The target is a toxin from Acidobacteriota.

Target sequence (possibly one domain of the toxin): MRTIKVAATATEDLQEIWAYVAQHDTQAANKLIKEITGKFALLRDFPQTGREQYKLLVNLRSFAVKDYLIFYQPFADRIEILRVLHGSRDIESIFDSFLDSL

Starting nanobody, numbered sequentially along the chain: QVQLQESGGGLVQAGGSLRLSCAASEHSGSYLSVGWFRQAPGKEREFVAAIRWSDGRTYYADSVKGRFTISRDNAKRTQYLQMSSLKPEDTAVYYCAAAYLIYSGGYVFSYDYWGQGTQVTVSS

The two are predicted to dock like this:
């Protein structure tokens, strides 16, 4: 059975999303995080559901939830959630910086 | 499992200041984040402030921006909420809470570990 691993960067992304919304509405922030993370099991079970993003990173896929994109890598034994980013952000620039920090 | 203990609450006049402390008994993981929440009688708990452990970025509820400052002292494993220009509407039980990712039919980000709370009362 495939497992779900959430990278430290994705955890930080979720914290930032939560905090940004919670500045105005704590319950809306909680609901949004549940909606986003509630898709992780779907991606574990059907890893080809997301859109290929090979130009950003090999074996990378993205899946939209509301205005956010879940970026993940599927493997035989797991999926890895790498980032969760608002779709309006400069995704290419963010991934250039992310890869440099690895 | 982290244990959290708040202190520093009390009675203060409007315009006054208080500093709340949150001591963590054991820090076992890299992703412990501490937030402060408050609950007035008959209301839901609401977010007050948080500090992201990895880079120290801070977040504040709109109602406290410019008046409250969250900080941490790594040597003492303690986080602080400095409250200034206090108003009667700041009266509440204040809780510190630790955030982590949990599995419960899926992964959810949650503040599930809470201190017992410390009362802050601001008189007019």
């Amino acid at each position: 059975m495939r497992t779900i691993k959430v990278a430290a960067t994705a955890t930080e992304d979720l914290q930032e999303i939560w905090a940004y919304v919670a500045q105005h509405d704590t319950q809306a922030a909680n609901k949004l995080i549940k909606e986003i993370t509630g898709k992780f099991a779907l991606l574990r079970d059907f890893p080809q559901t997301g859109r290929e993003q090979y130009k950003l990173l090999v074996n990378l896929r993205s899946f939209a939830v509301k205005d956010y994109l879940i970026f993940y890598q599927p493997f035989a034994d797991r999926i890895e959630i790498l980032r969760v980013l608002h779709g309006s952000r400069d995704i290419e620039s963010i991934f250039d910086s992310f890869l440099d920090s690895l | 499992q982290v244990q959290l203990q708040e202190s520093g609450g009390g009675l203060v006049q409007a315009g006054g200041s208080l500093r709340l402390s949150c001591a963590a008994s054991e820090h076992s993981g890299s992703y412990l984040s501490v937030g402060w929440f408050r609950q007035a009688p008959g209301k839901e708990r609401e977010f007050v402030a948080a500090i992201r452990w990895s880079d120290g970025r801070t977040y504040y509820a709109d109602s406290v921006k410019g008046r409250f400052t969250i900080s941490r002292d790594n040597a003492k494993r303690t986080q602080y909420l400095q409250m200034s220009s206090l108003k009667p509407e700041d009266t509440a039980v204040y809780y510190c809470a630790a955030a982590y990712l949990i599995y419960s039919g899926g992964y959810v980000f949650s503040y599930d570990y809470w201190g017992q709370g410390t009362q802050v009362t601001v008189s007019s």

All structures and changes in binding described here came from prediction, not from experiment.

The first variant, p.Arg57Ser + p.Tyr103Arg + p.Tyr107Glu, ranked far worse than the starting design. In the nanobody's CDR2, Arg57 had formed a salt bridge with the toxin's Glu16. In CDR3, Tyr107 had rested against toxin Phe40 and made a backbone hydrogen bond to toxin Thr37, while Tyr103 had no persistent partner. The variant could not be placed reliably on the target. Losing the charge pair or the aromatic contact might have been responsible, but the effects could not be separated.

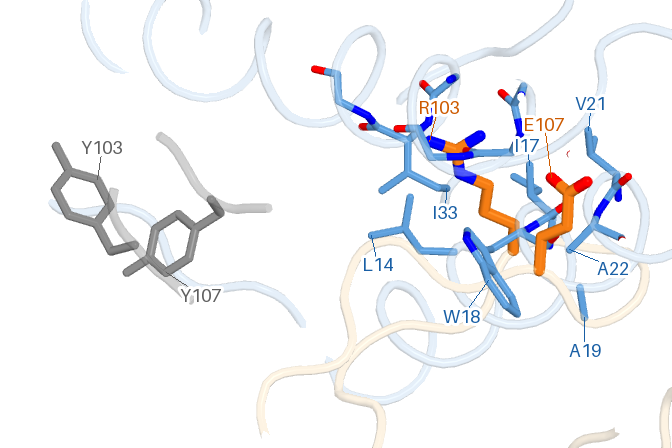
The p.Tyr107Glu and p.Tyr103Arg sites, with the variant overlaid on the earlier pose near toxin Trp18, Ala22 and Ile33; old side chains are gray, new ones orange and target residues blue. Only one of the repeated predictions is pictured each time, with dashes for its possible hydrogen bonds; the text goes by what most predictions agree on, which may be fewer bonds.

With p.Tyr59Asn alone, computed binding went down sharply. The tyrosine ring, in CDR2, had lain against Glu16 and Ala19 on a toxin helix. Asparagine is shorter and more polar, so it probably could not cover the small, nonpolar alanine, and no dependable binding mode emerged.

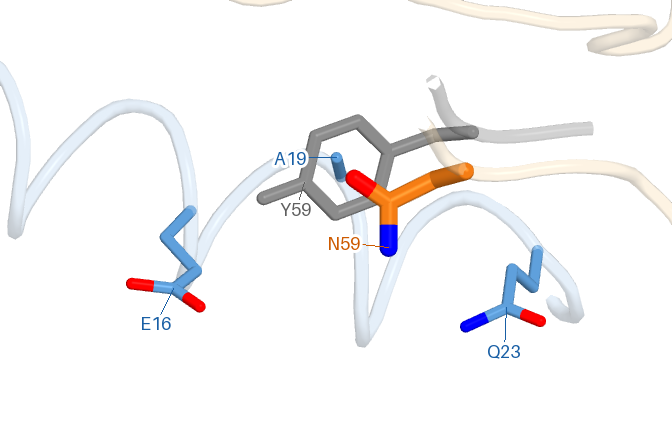
The p.Tyr59Asn mutation beside toxin Glu16, Ala19 and Gln23.

The variant p.Tyr59Asp also ranked far below the baseline, which was still the starting design, and its position on the toxin was uncertain. Aspartate gave up the same ring contacts and would have brought a negative charge near toxin Glu16. Repulsion may have contributed, although the result with neutral asparagine suggested that losing the ring was enough.

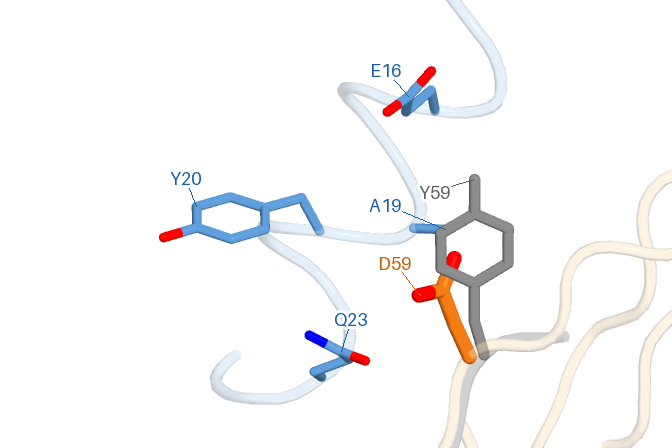
The p.Tyr59Asp variant overlaid on the earlier pose, with toxin Glu16, Ala19, Tyr20 and Gln23.

For p.Tyr59His, computed binding went down, though less steeply. Histidine retained a flat aromatic ring, which may have partly replaced tyrosine over toxin Glu16 and Ala19. That ring is smaller and more polar, however, and the modelled complex remained unreliable.

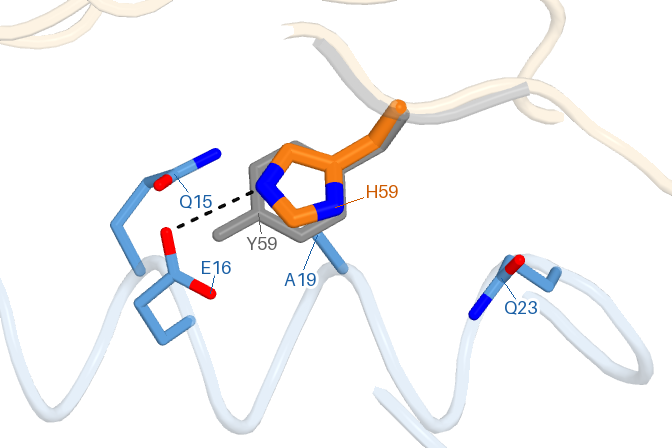
The p.Tyr59His mutation with toxin Gln15, Glu16, Ala19 and Gln23.

The CDR3 mutation p.Leu101Thr ranked better and became the baseline. Leucine had touched Val6 on a toxin strand, whereas the smaller, more polar threonine had no lasting contact with the target. New contacts appeared elsewhere, between the nanobody's Val108 and toxin Phe40 and between framework Glu44 and toxin Gln27. The benefit therefore seemed indirect, perhaps because the loop settled differently without the leucine.

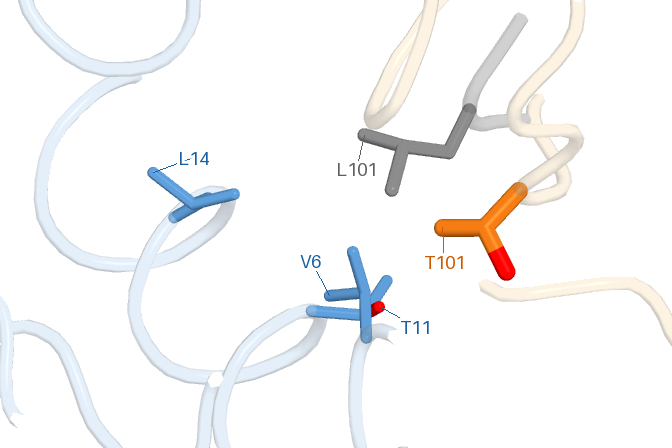
The p.Leu101Thr mutation near toxin Val6, Thr11 and Leu14.

On this new baseline, p.Phe109Met made computed binding go down steeply. Phe109, in CDR3, had sat against toxin Gln15 and Trp18, and the methionine variant had no well-defined placement. Methionine is hydrophobic too, but it is flexible and lacks a flat face, so the site appeared to need ring shape as well as nonpolar character.

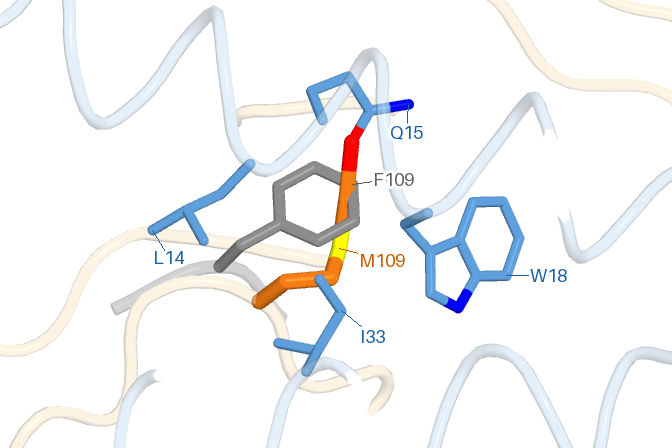
The p.Phe109Met mutation among toxin Leu14, Gln15, Trp18 and Ile33.

The combination p.Arg57Phe + p.Tyr59Arg + p.Phe109Leu ranked much worse. It removed the salt bridge from Arg57 to toxin Glu16 and the ring of Phe109 beside toxin Gln15 and Trp18. It also replaced Tyr59, which in this baseline touched toxin Gln15, Glu16 and Ala19 and hydrogen-bonded to the glutamate. Swapping the aromatic and positive groups within CDR2 preserved the net charge, but no trustworthy complex resulted, and no single mutation could be blamed.

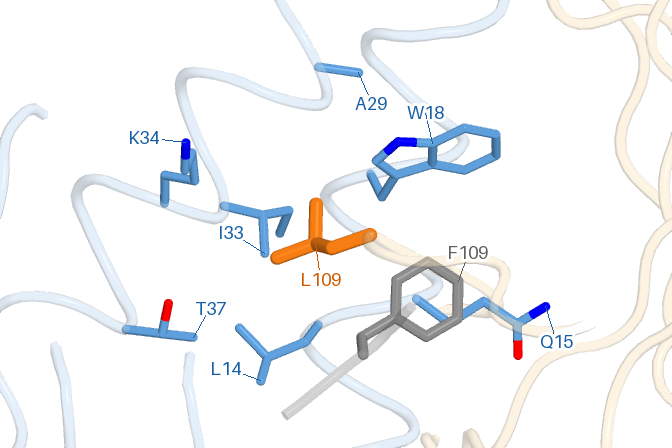
The p.Phe109Leu site, with the variant overlaid on the earlier pose near toxin Leu14, Gln15, Trp18 and Ile33.

Computed binding went down heavily with p.Tyr59Val, and the docking arrangement became uncertain. Valine is nonpolar but short and branched close to the backbone. It probably could not span toxin Gln15, Glu16 and Ala19 as tyrosine had, and it offered no hydrogen bond. Hydrophobicity without reach seemed insufficient here.

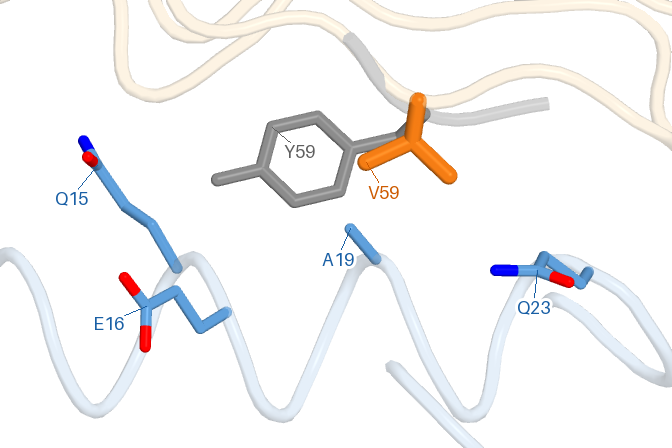
The p.Tyr59Val mutation beside toxin Gln15, Glu16, Ala19 and Gln23.

In CDR1, p.Ser33Arg ranked far worse than the baseline. The small serine had formed a hydrogen bond with toxin Gln15. Arginine can donate hydrogen bonds too, but its long, charged side chain may not have fitted so close to the helix, and the prediction settled on no reliable orientation.

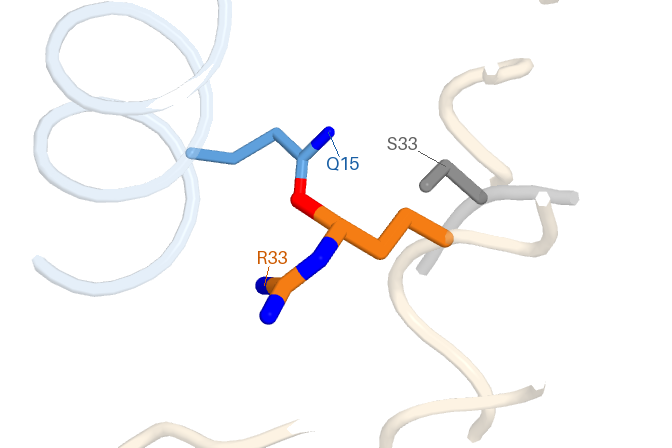
The p.Ser33Arg mutation next to toxin Gln15.

The variant p.Arg52Lys + p.Tyr59Phe + p.Phe109Tyr showed computed binding going down by a wide margin. Each mutation was conservative, yet the complex could no longer be modelled with confidence. Lysine changed the reach and geometry of the CDR2 charge that had paired with toxin Glu16. Phenylalanine at 59 lacked the hydroxyl for a hydrogen bond to that same residue, and tyrosine at 109 added a hydroxyl to the ring beside toxin Gln15 and Trp18. Any of these could have mattered.

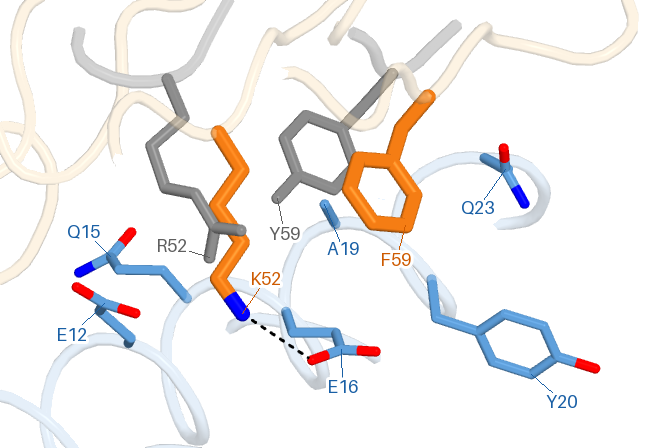
The p.Tyr59Phe and p.Arg52Lys mutations, with toxin Glu12, Gln15, Glu16, Ala19 and Gln23.

Another set, p.Leu32Ile + p.Val108Thr + p.Phe109Tyr, ranked far worse and gave no dependable placement. Leu32 in CDR1 had met toxin Thr11 and Gln15, Val108 had nestled among toxin Val6, Leu14, Thr37 and Phe40, and Phe109 had adjoined toxin Gln15 and Trp18. The CDR3 mutations both put hydroxyl groups into largely nonpolar surroundings, which can be costly without a hydrogen-bond partner. Neither was tested alone, and the altered branching at 32 may also have contributed.

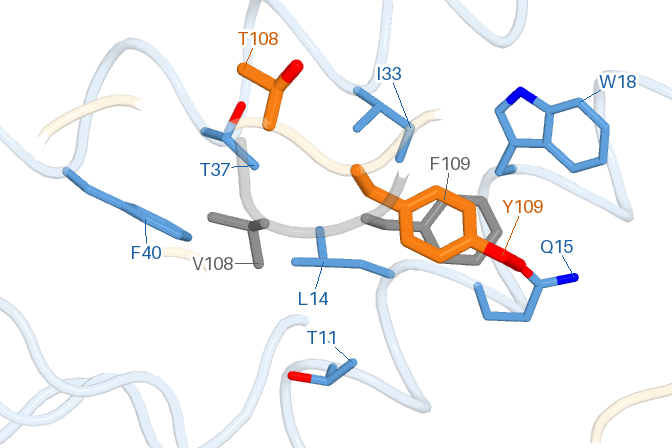
The p.Phe109Tyr and p.Val108Thr mutations near toxin Leu14, Gln15, Trp18, Thr37 and Phe40.

With p.Arg57Lys + p.Val108Gly + p.Ser110Gly, computed binding went up, and all three mutations were carried forward. Lysine kept the salt bridge to toxin Glu16, though not arginine's additional close packing against it. Gly108 gave up valine's hydrophobic contacts, and position 110 had no regular partner before or after. Elsewhere, the nanobody's Leu32, Ser33 and Phe47 gained packing with toxin Glu12, Gln15 and Gln23, respectively, while its Asp62 lost packing with Gln23. The glycines may have loosened CDR3 and let the rest of the surface seat better, but no mutation could be credited individually.

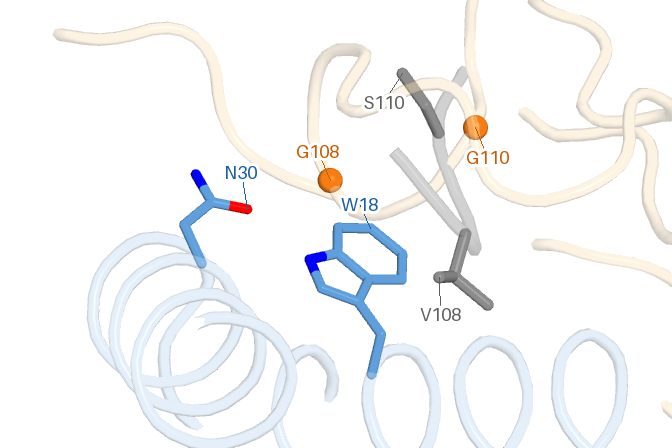
The p.Val108Gly and p.Ser110Gly sites, with the old binder overlaid on the new pose near toxin Trp18 and Asn30.

Against that baseline, p.Leu32Ile + p.Tyr107His + p.Tyr111Arg ranked much worse. Leu32 had been touching toxin Thr11 and Glu12, Tyr107 had no consistent contact at this stage, and Tyr111 in CDR3 had leaned on toxin Trp18. Arginine can lie against a tryptophan ring, but this variant had no credible docked structure. Loss of the aromatic pairing was one plausible cause.

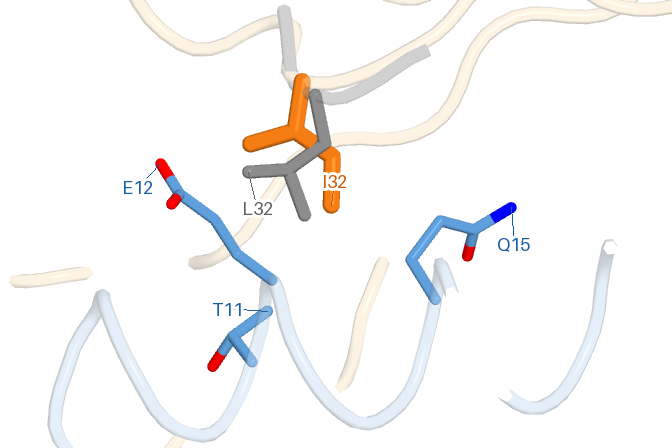
The p.Leu32Ile site, with the variant overlaid on the earlier pose beside toxin Thr11, Glu12 and Gln15.

Computed binding went far down for p.Tyr59Ser + p.Ile102Leu + p.Tyr103Asn, and the arrangement of the complex was left in doubt. Tyr59 had hydrogen-bonded to toxin Glu16 and covered Ala19 and Gln23. In CDR3, Tyr103 had reached toxin Val6, while Ile102 had no stable partner. Serine kept a hydroxyl at 59 without the ring that positioned it. The result agreed with those for other small residues there, although the CDR3 mutations could have added to the loss.

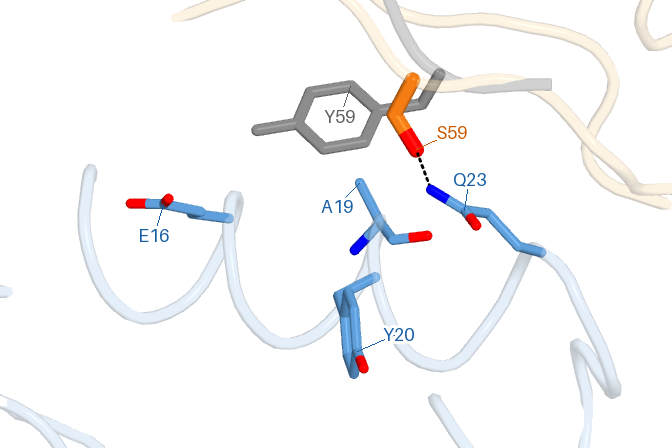
The p.Tyr59Ser mutation with toxin Glu16, Ala19, Tyr20 and Gln23.

The single mutation p.Tyr111Val ranked far worse, with no secure placement on the toxin. Tyrosine's only persistent partner had been toxin Trp18, and valine was probably too short to reach its broad indole ring. This variant isolated position 111 and showed that a residue with few contacts could still matter greatly in the predictions.

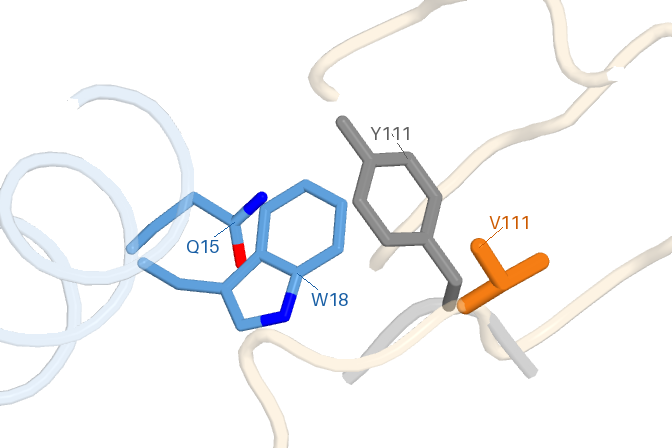
The p.Tyr111Val variant overlaid on the earlier pose, near toxin Gln15 and Trp18.

For p.Leu32Ile + p.Tyr107Pro + p.Tyr111Glu, computed binding again went down sharply. Ile32 preserved leucine's contacts with toxin Thr11 and Glu12 and added Gln15. Pro107 only grazed toxin Lys34 and Thr37, and Glu111 lost the contact with toxin Trp18. The nanobody's Tyr59 and Phe109 also came away from toxin Gln23 and Leu14, respectively. Given the valine result, removing the ring at 111 was the likeliest cause, though proline may also have constrained the loop.

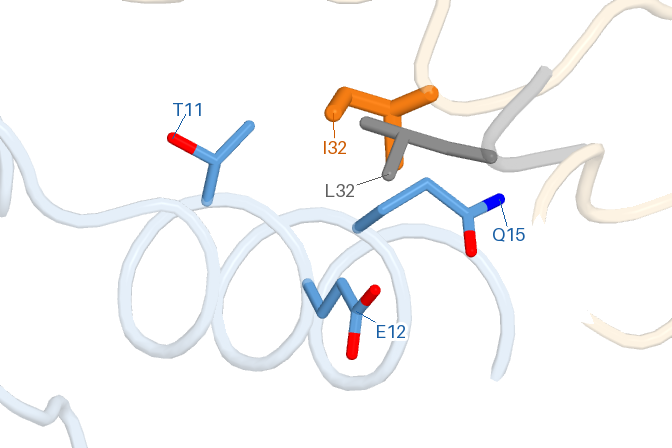
The p.Leu32Ile mutation beside toxin Thr11, Glu12 and Gln15.

The variant p.Tyr59Trp ranked better and was adopted as the baseline. Tyrosine had covered toxin Ala19 and Gln23 and hydrogen-bonded to Glu16. Tryptophan dispensed with that bond and lay along Gln15, Glu16, Ala19 and Gln23, across successive turns of the helix. Together with the earlier mutations here, this suggested that a broad aromatic surface mattered more than the hydroxyl.

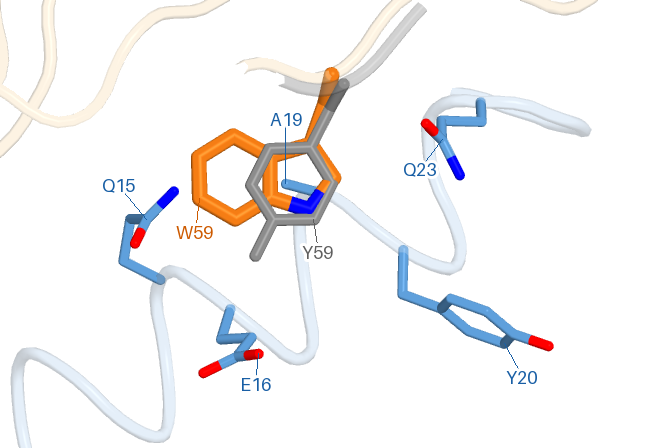
The p.Tyr59Trp mutation with toxin Gln15, Glu16, Ala19, Tyr20 and Gln23.

With p.Tyr107Leu + p.Phe109Leu + p.Tyr111Phe, computed binding went down. In this baseline Tyr107 had rested on toxin Ile4 and Phe40, contacts that leucine did not maintain. Phe109 had fitted against toxin Leu14, Gln15 and Trp18, whereas Leu109 merely brushed Leu14, Gln15 and Ile33. Phe111 kept toxin Trp18 and added Gln15, but the nanobody's Ser33 and Trp59 both lost that glutamine. The contacts pointed toward the two leucines as the cause, without proving it.

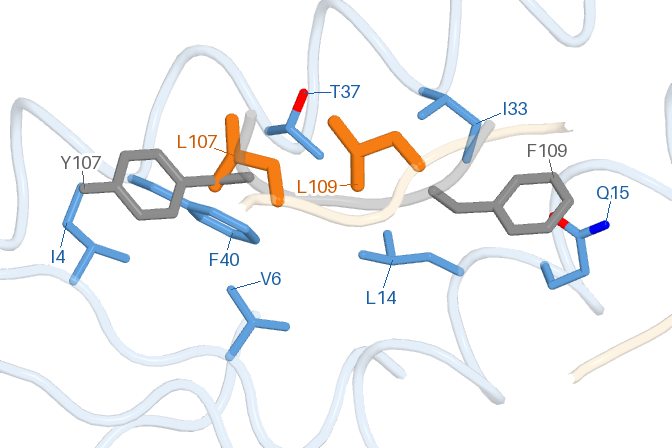
The p.Phe109Leu and p.Tyr107Leu mutations among toxin Ile4, Leu14, Gln15, Ile33 and Phe40.

The mutation p.Ser33Lys ranked far worse than the baseline. Serine had sat snugly against toxin Gln15, which lysine only skimmed. The nanobody's Phe109 gained toxin Ile33, but Trp59 lost toxin Gln15 and Tyr107 lost toxin Ile4 and Phe40. As with arginine, a long, positive side chain seemed to fit poorly here, and it may have displaced other parts of the interface.

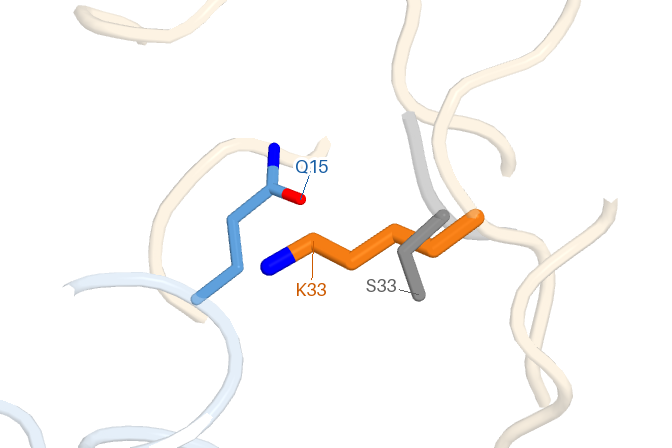
The p.Ser33Lys mutation next to toxin Gln15.

The best design overall carried p.Arg57Lys + p.Tyr59Trp + p.Leu101Thr + p.Val108Gly + p.Ser110Gly. It ranked far better than the starting nanobody, and its interface was predicted with confidence.

Final sequence: QVQLQESGGGLVQAGGSLRLSCAASEHSGSYLSVGWFRQAPGKEREFVAAIRWSDGKTWYADSVKGRFTISRDNAKRTQYLQMSSLKPEDTAVYYCAAAYTIYSGGYGFGYDYWGQGTQVTVSS

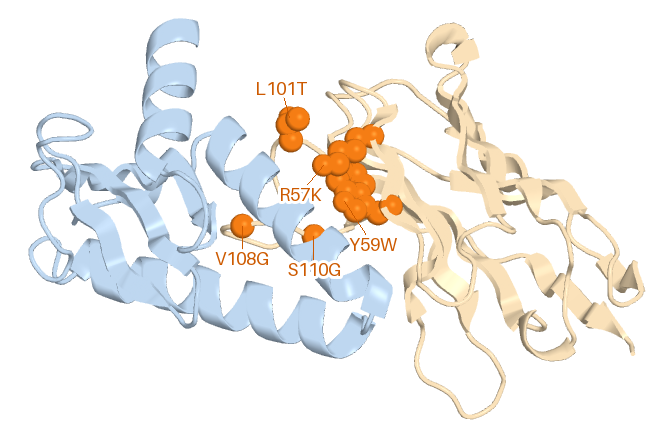
The whole final complex, with the toxin in pale blue, the nanobody in pale orange and the side chains that differ from the start as orange spheres.

Taken together, the predictions favored aromatic coverage of the toxin helix bearing Gln15, Trp18 and Ala19. The nanobody's Phe109 and Tyr111 met Trp18, as did framework Phe37 and Phe47, which were never mutated. Position 59 did best with the broad ring of tryptophan. Positive side chains at 52 and 57 paired with toxin Glu16, with lysine serving at 57, while a small serine at 33 and a nonpolar residue at 32 fitted beside toxin Gln15. At the margins, Tyr107 lay on toxin Ile4 and Phe40, Glu44 hydrogen-bonded to toxin Gln27, and Tyr60 and Asp62 made backbone hydrogen bonds with toxin Gln23.

The predictions disfavored smaller side chains at 59, nonaromatic replacements at 109 and 111, and long, positive residues at 33. Not every hydrophobic contact needed preserving: threonine was favored over leucine at 101, and glycines at 108 and 110 suited the design when introduced together with Lys57.